# Mutating a minibinder against a FlgN family protein

The target is a FlgN family protein from Peptostreptococcaceae incertae sedis: MDKHITTLMDISEKKHILLLEIYELTKLQESYIKNEDDNSLLDIIQKKQTRIDEINDLDKQFYDLYSKLKKELGVDSLEDIKGDYPKLKKLKNIVSDIMFVLEKISILEKENEKKLKIEMDKIKTQMKSINTTIKANKGYNTKYNYVQGIFVDNKK

The starting binder has 80 residues: MSELEEPLEEQRKKFSKSLADKVIKKAEKINADSDDEELFAEAYEFKELIESSEDPKLQQRAVALLIALFQRVLILRIIF

Folding the sequences together gives this model.
């Protein structure tokens, strides 16, 4: 029991650290949503995805061990265990810290979603306008700069 | 010089496409509920506009925003 609880604590501490890193990356992401530095935004997304994947693996490990421990103790939840178990209290505290960070991330993600949708709407309008212009200009009816500025240069 | 820039730009396109495929595929495996269905519908409409676009710079920016939107689904499903 004690060794299994120690392993659950180690898994939970790793998850907590990864979530703190996701929180910081999510704050950075906010500044890049309006920024036309798309490579920096993609780099942040990749760094977040790596940590998400690690958390999913940790969650599987936690679930498997937690389920084994519940069966060994004959309980439906480790919170049902009676007695003073300092390691269980520490584990509960780590889980509480995880829940707190998840709530902070959720708030930032909802704020970032609003900004993402605004930028997406701007791009939708720009893309639709470009497509309409291209259809209207099947003979390339864009006037003054069509022949001179745009297109001798592209052939170099 | 332009040949060096071309392989680097192609590497960035492959990276963003690979990241998009990974994130979108994972998000699609999470079963959509009523809140996620509207988000997915909006994201798929945006994806179609990206694929039909003839402006590479606008397309690259749109891909980054699309990936971020799908990844939100993955993050908000991290719950004990």
């Amino acid at each position: 029991m004690d060794k299994h609880i120690t392993t659950l604590m180690d898994i939970s501490e790793k998850k907590h650290i990864l979530l703190l890193e996701i929180y910081e990356l999510t704050k950075l992401q906010e500044s890049y949503i309006k920024n036309e530095d798309d490579n920096s935004l993609l780099d942040i997304i990749q760094k977040k995805q790596t940590r998400i994947d690690e958390i999913n693996d940790l969650d599987k490990q936690f679930y498997d061990l937690y389920s084994k421990l519940k069966k060994e103790l004959g309980v439906d939840s480790l919170e049902d265990i009676k007695g003073d178990y300092p390691k269980l209290k520490k584990l509960k505290n780590i889980v509480s810290d995880i829940m707190f960070v998840l709530e902070k991330i959720s708030i930032l993600e909802k704020e970032n979603e609003k900004k993402l949708k605004i930028e997406m709407d701007k791009i939708k309008t720009q893309m639709k306008s470009i497509n309409t212009t291209i259809k209207a200009n099947k003979g390339y009816n864009t006037k003054y700069n069509y022949v001179q500025g745009i297109f001798v240069d592209n052939k170099k | 010089m332009s040949e060096l820039e071309e392989p680097l730009e192609e590497q960035r396109k492959k990276f963003s496409k690979s990241l998009a495929d990974k994130v979108i595929k994972k998000a699609e495996k999470i079963n959509a509920d009523s809140d996620d269905e509207e988000l997915f519908a909006e994201a798929y409409e945006f994806k179609e506009l990206i694929e039909s676009s003839e402006d590479p710079k606008l397309q690259q920016r749109a891909v980054a925003l699309l990936i971020a939107l799908f990844q939100r689904v993955l993050i908000l499903r991290i719950i004990f």

The site is largely helical. Its hydrophobic side chains include target I45, I52, M120, I123 and M127, bordered by charged ones such as D38, E119 and K124. The binder meets it with three helices and adjoining loops.

All structures and binding effects here are computed, and none of these binders has been made or tested. Each trial mutates the baseline, the best binder so far.

## Trial 1: I to N at position 67, L to E at position 76

Both positions lie in the binder's third helix, where I67 rests against target I45 and L76 against target S106. Predicted affinity is higher, and both mutations join the baseline. N67 only grazes target L42 and I45, and E76 has no stable partner. Elsewhere, binder E42 forms a salt bridge to target K124, which may help, though neither mutation can be credited alone.

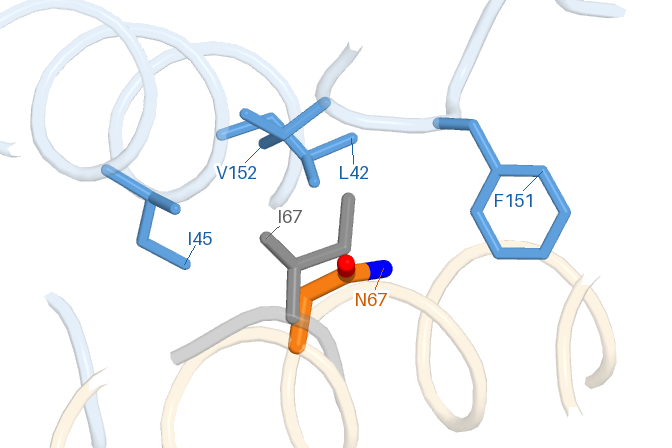
I to N at position 67 near target L42 and I45, with the old side chain gray, the new one orange and target residues blue. Each close-up shows one of several predicted models, with close polar atoms joined by dashes; some don't hold up in repeat predictions, and the text doesn't count them.

## Trial 2: E to Q at position 45, L to F at position 49, R to T at position 72

In the second helix, E45 pairs with target K124 and K128, while L49 lies against those lysines and M127. R72, in the third, pairs with target E113. The combination is computed to be unfavorable. The binder shifts, F49 meets target I123 and M127, and Q45 and T72 make only glancing contact. Losing the charge pairs is a plausible cost.

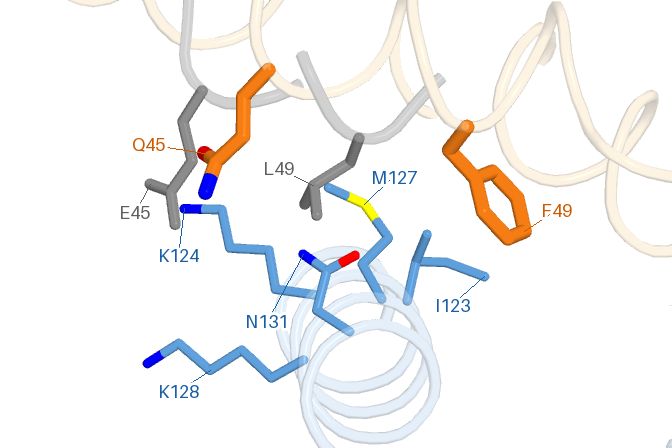
L to F at position 49 and E to Q at position 45, with target K124, M127 and K128.

## Trial 3: F to S at position 15, F to Y at position 46, E to D at position 54

First-helix F15 has no lasting target contact, second-helix F46 sits against target M120, I123 and K124, and loop residue E54 touches target I134. These mutations are predicted to diminish binding. S15 stays unengaged, and the shorter D54 hardly reaches I134. Y46 hydrogen-bonds to the M120 backbone but leaves I123, perhaps a poor exchange.

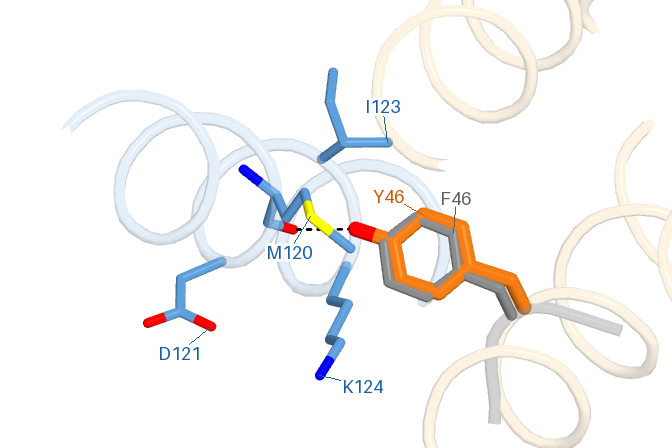
F to Y at position 46, with target M120, I123 and K124.

## Trial 4: D to G at position 35, S to D at position 52, R to S at position 72

Loop residue D35 makes no regular target contact, second-helix S52 hydrogen-bonds to target N131, and R72 pairs with target E113. The set is predicted to boost binding and is carried forward. G35 remains unengaged and D52 brushes target N131 and K135. S72 hydrogen-bonds to target E109, while binder L66 and L69 gain contact with target M120 and E113, respectively. A small serine may let the helix settle closer.

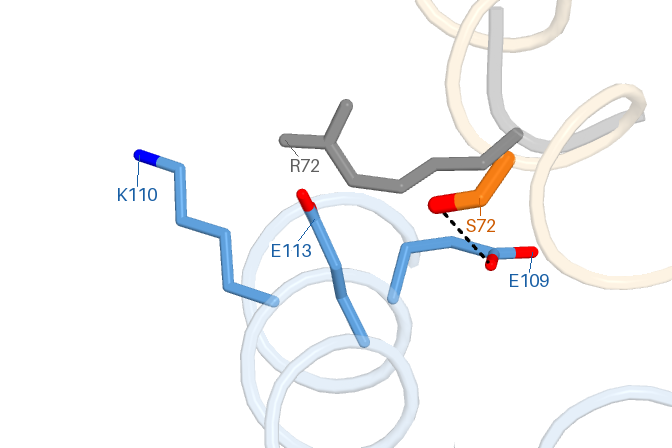
R to S at position 72, with target E109, K110 and E113.

## Trial 5: A to M at position 64, Q to T at position 71

On the third helix, A64 touches target D38 and L42. Q71 lies against target I45, K48 and I52, hydrogen-bonding to Q49 and the I45 backbone. Predicted affinity is lower. M64 finds no new partners, and T71 loses both hydrogen bonds and I52, probably because threonine lacks glutamine's reach.

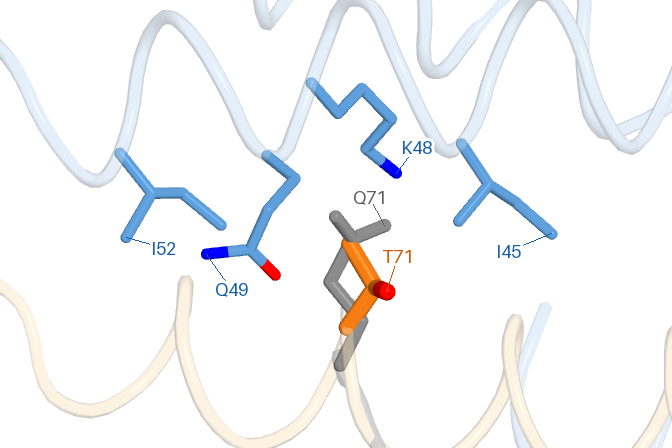
Q to T at position 71, with target I45, K48, Q49 and I52.

## Trial 6: E to D at position 45, L to A at position 49, S to G at position 72

E45 and L49 both engage target K124 and K128, L49 also covers M127, and S72 bonds to target E109. Trimming all three is computed to be unfavorable. The binder moves, D45 pairs only with K124, A49 keeps only M127, and G72 has no hydroxyl to offer. The shorter side chains likely leave the surface underfilled.

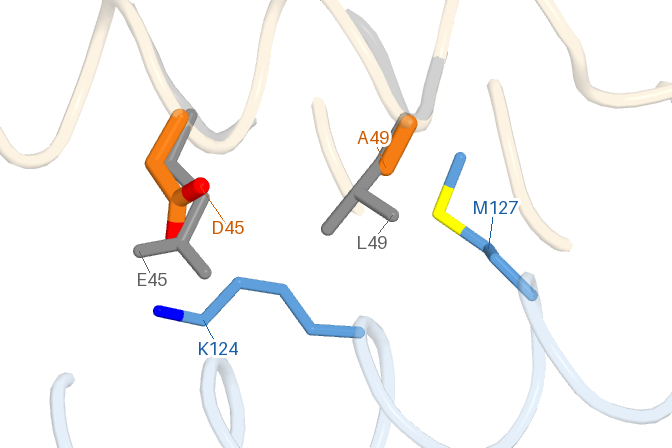
L to A at position 49 and E to D at position 45 near target K124 and M127, with the old binder overlaid on the new pose.

## Trial 7: L to I at position 65, L to F at position 66

Both third-helix leucines touch target M120, and L65 also meets E119. Predicted affinity is lower with this pair. I65 adds target L116 and I123, but F66 loses its hold on M120. That loss, or isoleucine's weaker preference for helices, may outweigh the added contacts.

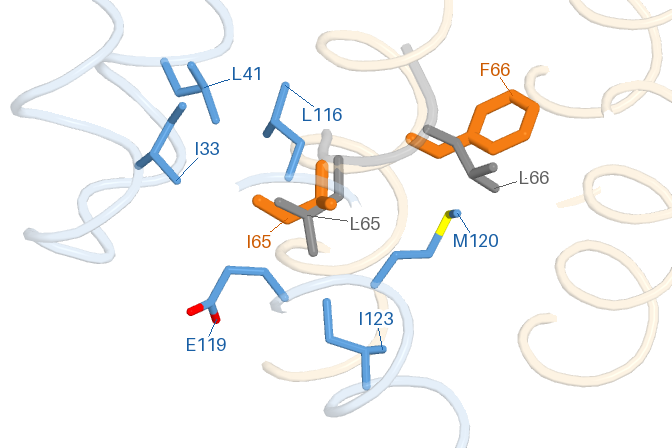
L to I at position 65 and L to F at position 66, with target L116, E119, M120 and I123.

## Trial 8: E to D at position 42, I to Y at position 50, L to R at position 66

In the second helix, E42 touches target M120 and pairs with K124 near the like-charged D121, while I50 skims M127. L66 rests on M120. The mutations are predicted to diminish binding sharply. Y50 lies against M127, but D42 disengages, R66 scarcely meets M120, and binder E45 loses its salt bridges. Disruption around M120 and the lysines probably explains the drop.

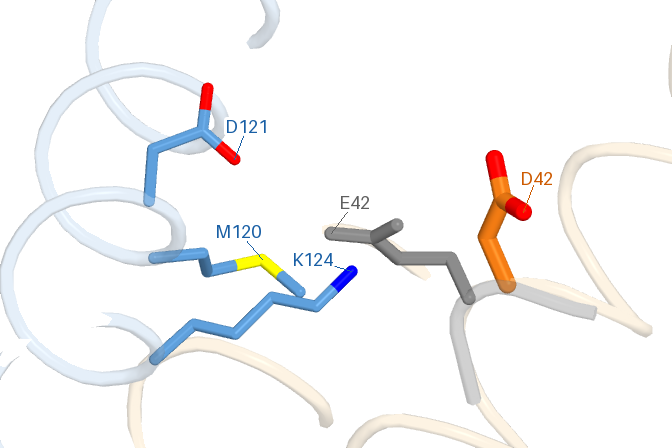
E to D at position 42, with target M120, D121 and K124.

## Trial 9: F to Y at position 46, L to K at position 58, Q to K at position 60

F46 covers target M120, I123 and K124. In the third helix, L58 meets target I123, Q126 and M127, and Q60 touches D38 and hydrogen-bonds to N39. Predicted affinity is essentially unchanged, so the baseline stays. K58 additionally reaches target I130, K60 keeps only the N39 bond, and Y46 again trades I123 for a backbone bond. Gains and losses may cancel.

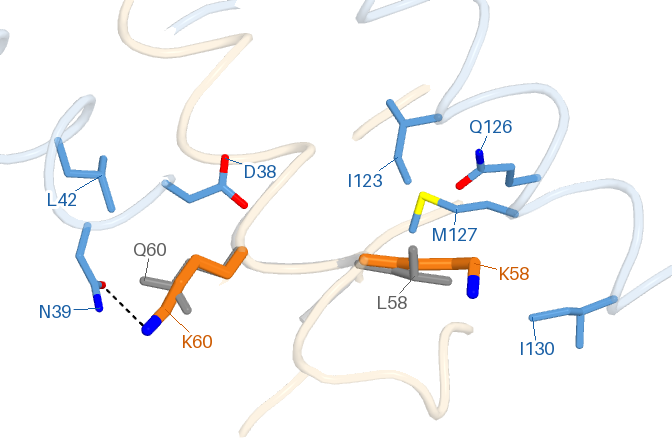
L to K at position 58 and Q to K at position 60, with target D38, N39, I123, M127 and I130.

## Trial 10: L to E at position 49, N to I at position 67

L49 spans target K124, M127 and K128, while N67 grazes target L42 and I45. This pair is computed to be unfavorable. The binder repositions, with I67 back against I45 and E49 touching only K124. Despite the nearby lysines, a charge seems a poor substitute for leucine's hydrophobic contact with M127.

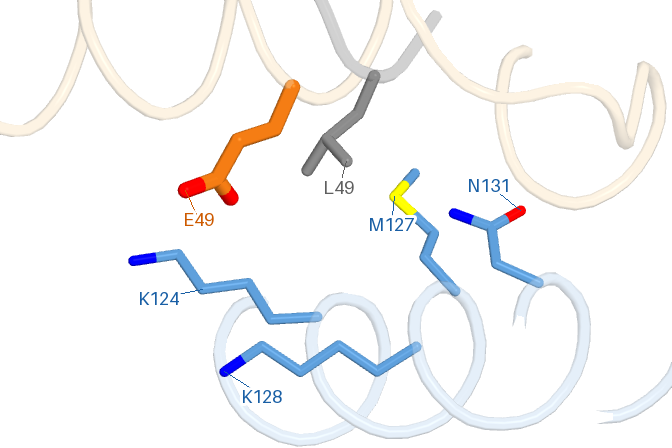
L to E at position 49, with target K124, M127 and K128.

## Trial 11: L to I at position 49, F to A at position 80

L49 occupies the same patch, and terminal F80 leans on target K15. Predicted affinity is much lower. I49 exchanges target K128 for I123, and A80 loses steady contact. Binder E45 and S72 also lose their bonds to target K128 and E109. Either altered branching or the missing aromatic ring could be responsible.

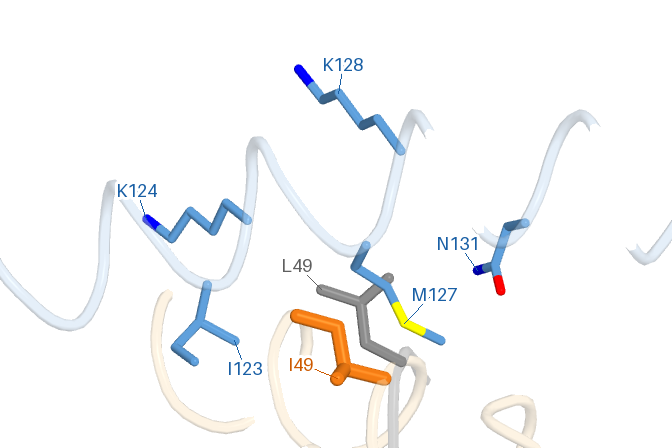
L to I at position 49, with target I123, K124, M127 and K128.

## Trial 12: L to K at position 58, I to N at position 79

L58 lies against target I123, Q126 and M127, and I79, in the tail, brushes target K15, D59 and L102. Together the mutations are predicted to boost binding, and both enter the baseline. K58 keeps leucine's partners and adds I130, likely through its long hydrocarbon stem. The N79 backbone hydrogen-bonds to K15. K58 also appeared in the neutral trial 9, so its own share is uncertain.

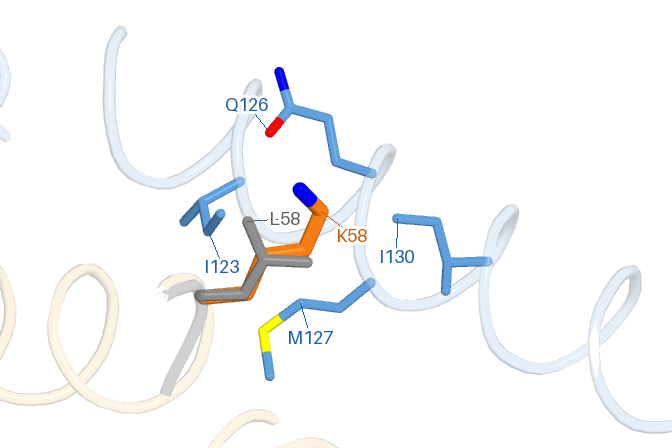
L to K at position 58, with target I123, Q126, M127 and I130.

## Trial 13: E to D at position 51, L to I at position 74

Second-helix E51 has no steady partner, and third-helix L74 just skims target Q49. The result is computed to be unfavorable. D51 stays unengaged and I74 grazes target I52, while binder I78 loses target I52 and I55. The effect may be indirect, since both replacements favor helices less.

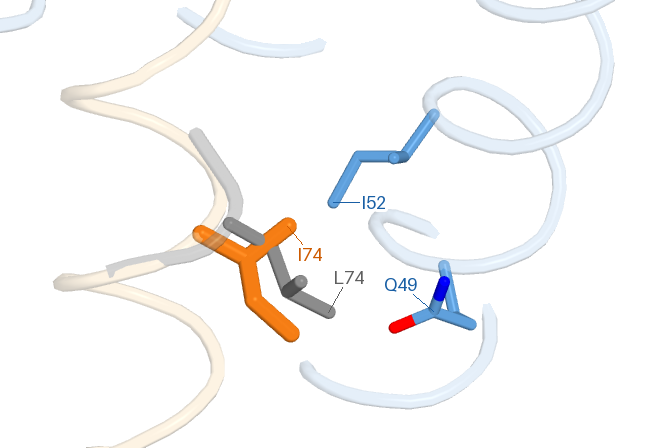
L to I at position 74, with target Q49 and I52.

## Trial 14: F to Y at position 46, L to T at position 66

F46 and L66 share target M120, with F46 also touching I123 and K124. Predicted affinity is lower. Y46 once more bonds to the M120 backbone and leaves I123, T66 hardly touches M120, and binder E42 loses its bridge to K124. Added polarity probably suits this hydrophobic patch poorly.

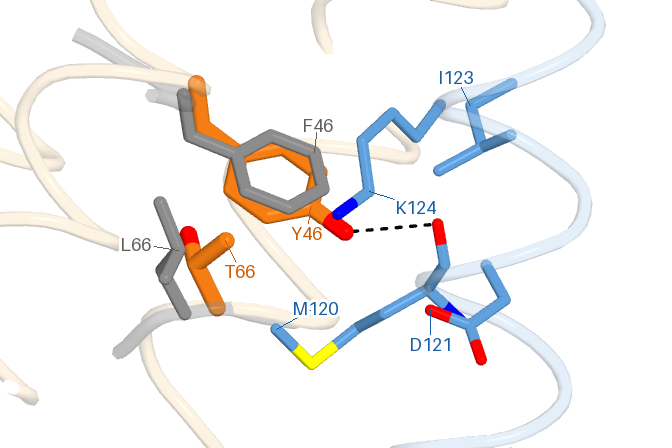
F to Y at position 46 and L to T at position 66, with target M120, I123 and K124.

## Trial 15: Q to F at position 60, L to I at position 74

Q60 touches target D38 and hydrogen-bonds to N39, while L74 skims target Q49. The pair is predicted to diminish binding. F60 lies against D38, N39 and L42 without that hydrogen bond, and I74 again grazes I52. Because I74 also featured in trial 13's decline, the phenylalanine may not be the cause.

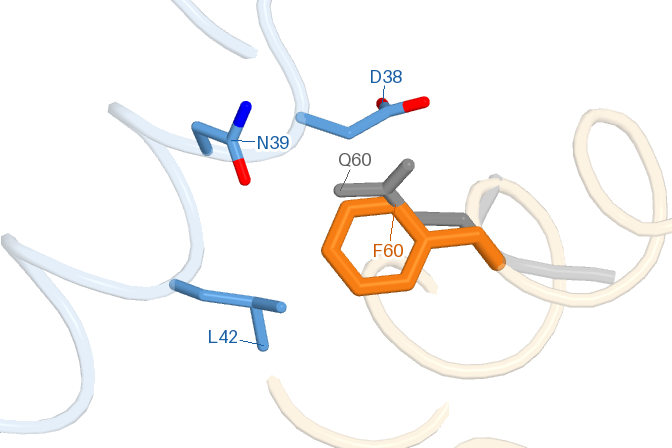
Q to F at position 60, with target D38, N39 and L42.

## Trial 16: L to W at position 49, R to S at position 61, S to N at position 72

L49 spans target K124, M127 and K128, and S72 bonds to target E109. Third-helix R61 forms salt bridges with target D38 and E119, hydrogen-bonds to the I33 backbone, and touches E36 and I123. Predicted affinity is far lower. W49 loses K124, N72 touches E109 without bonding, and S61 retains only a hydrogen bond to D38. Dismantling the arginine's network is a likely contributor.

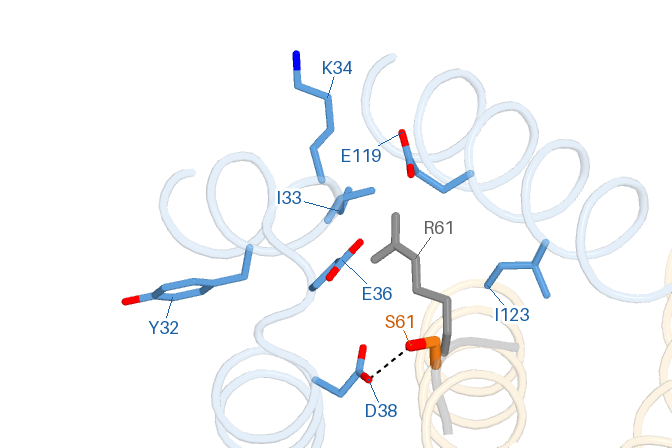
R to S at position 61, with target I33, E36, D38, E119 and I123.

## The resulting design

The best design carries the mutations from trials 1, 4 and 12. Its predicted affinity is much higher than the starting binder's, and its interface is modelled with confidence.

Its sequence is: MSELEEPLEEQRKKFSKSLADKVIKKAEKINADSGDEELFAEAYEFKELIEDSEDPKKQQRAVALLNALFQSVLIERINF

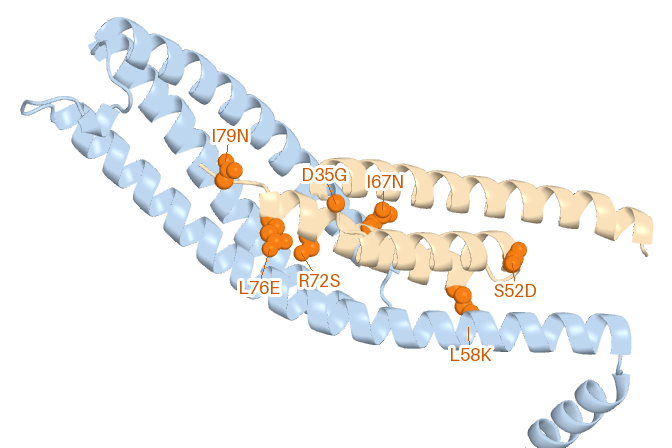
The final complex, with the target pale blue, the binder pale orange and side chains that differ from the start as orange spheres.

## What this target wants from a binder

Every trial combined mutations, so these preferences are inferences. The predictions favor hydrophobic binder residues F46, L49, L65 and L66 over the target patch containing M120, I123 and M127, with K58 extending to I130. Farther along, binder I75 and I78 cover target I52, and F80 ends up against target V95.

Around these, the predictions favor polar side chains of suitable length: glutamates at binder positions 42 and 45 for the target's K124 and K128, arginine at 61 for D38 and E119, glutamine at 71 for Q49 and the I45 backbone, and serine at 72 for E109. In the final model, binder E76 also pairs with target K110.

They argue against shortening those glutamates, R61 or Q71, and against replacing binder L49, L66 or L74. Even swapping leucine for isoleucine accompanies lower predicted affinity each time, so shape appears to matter alongside hydrophobicity.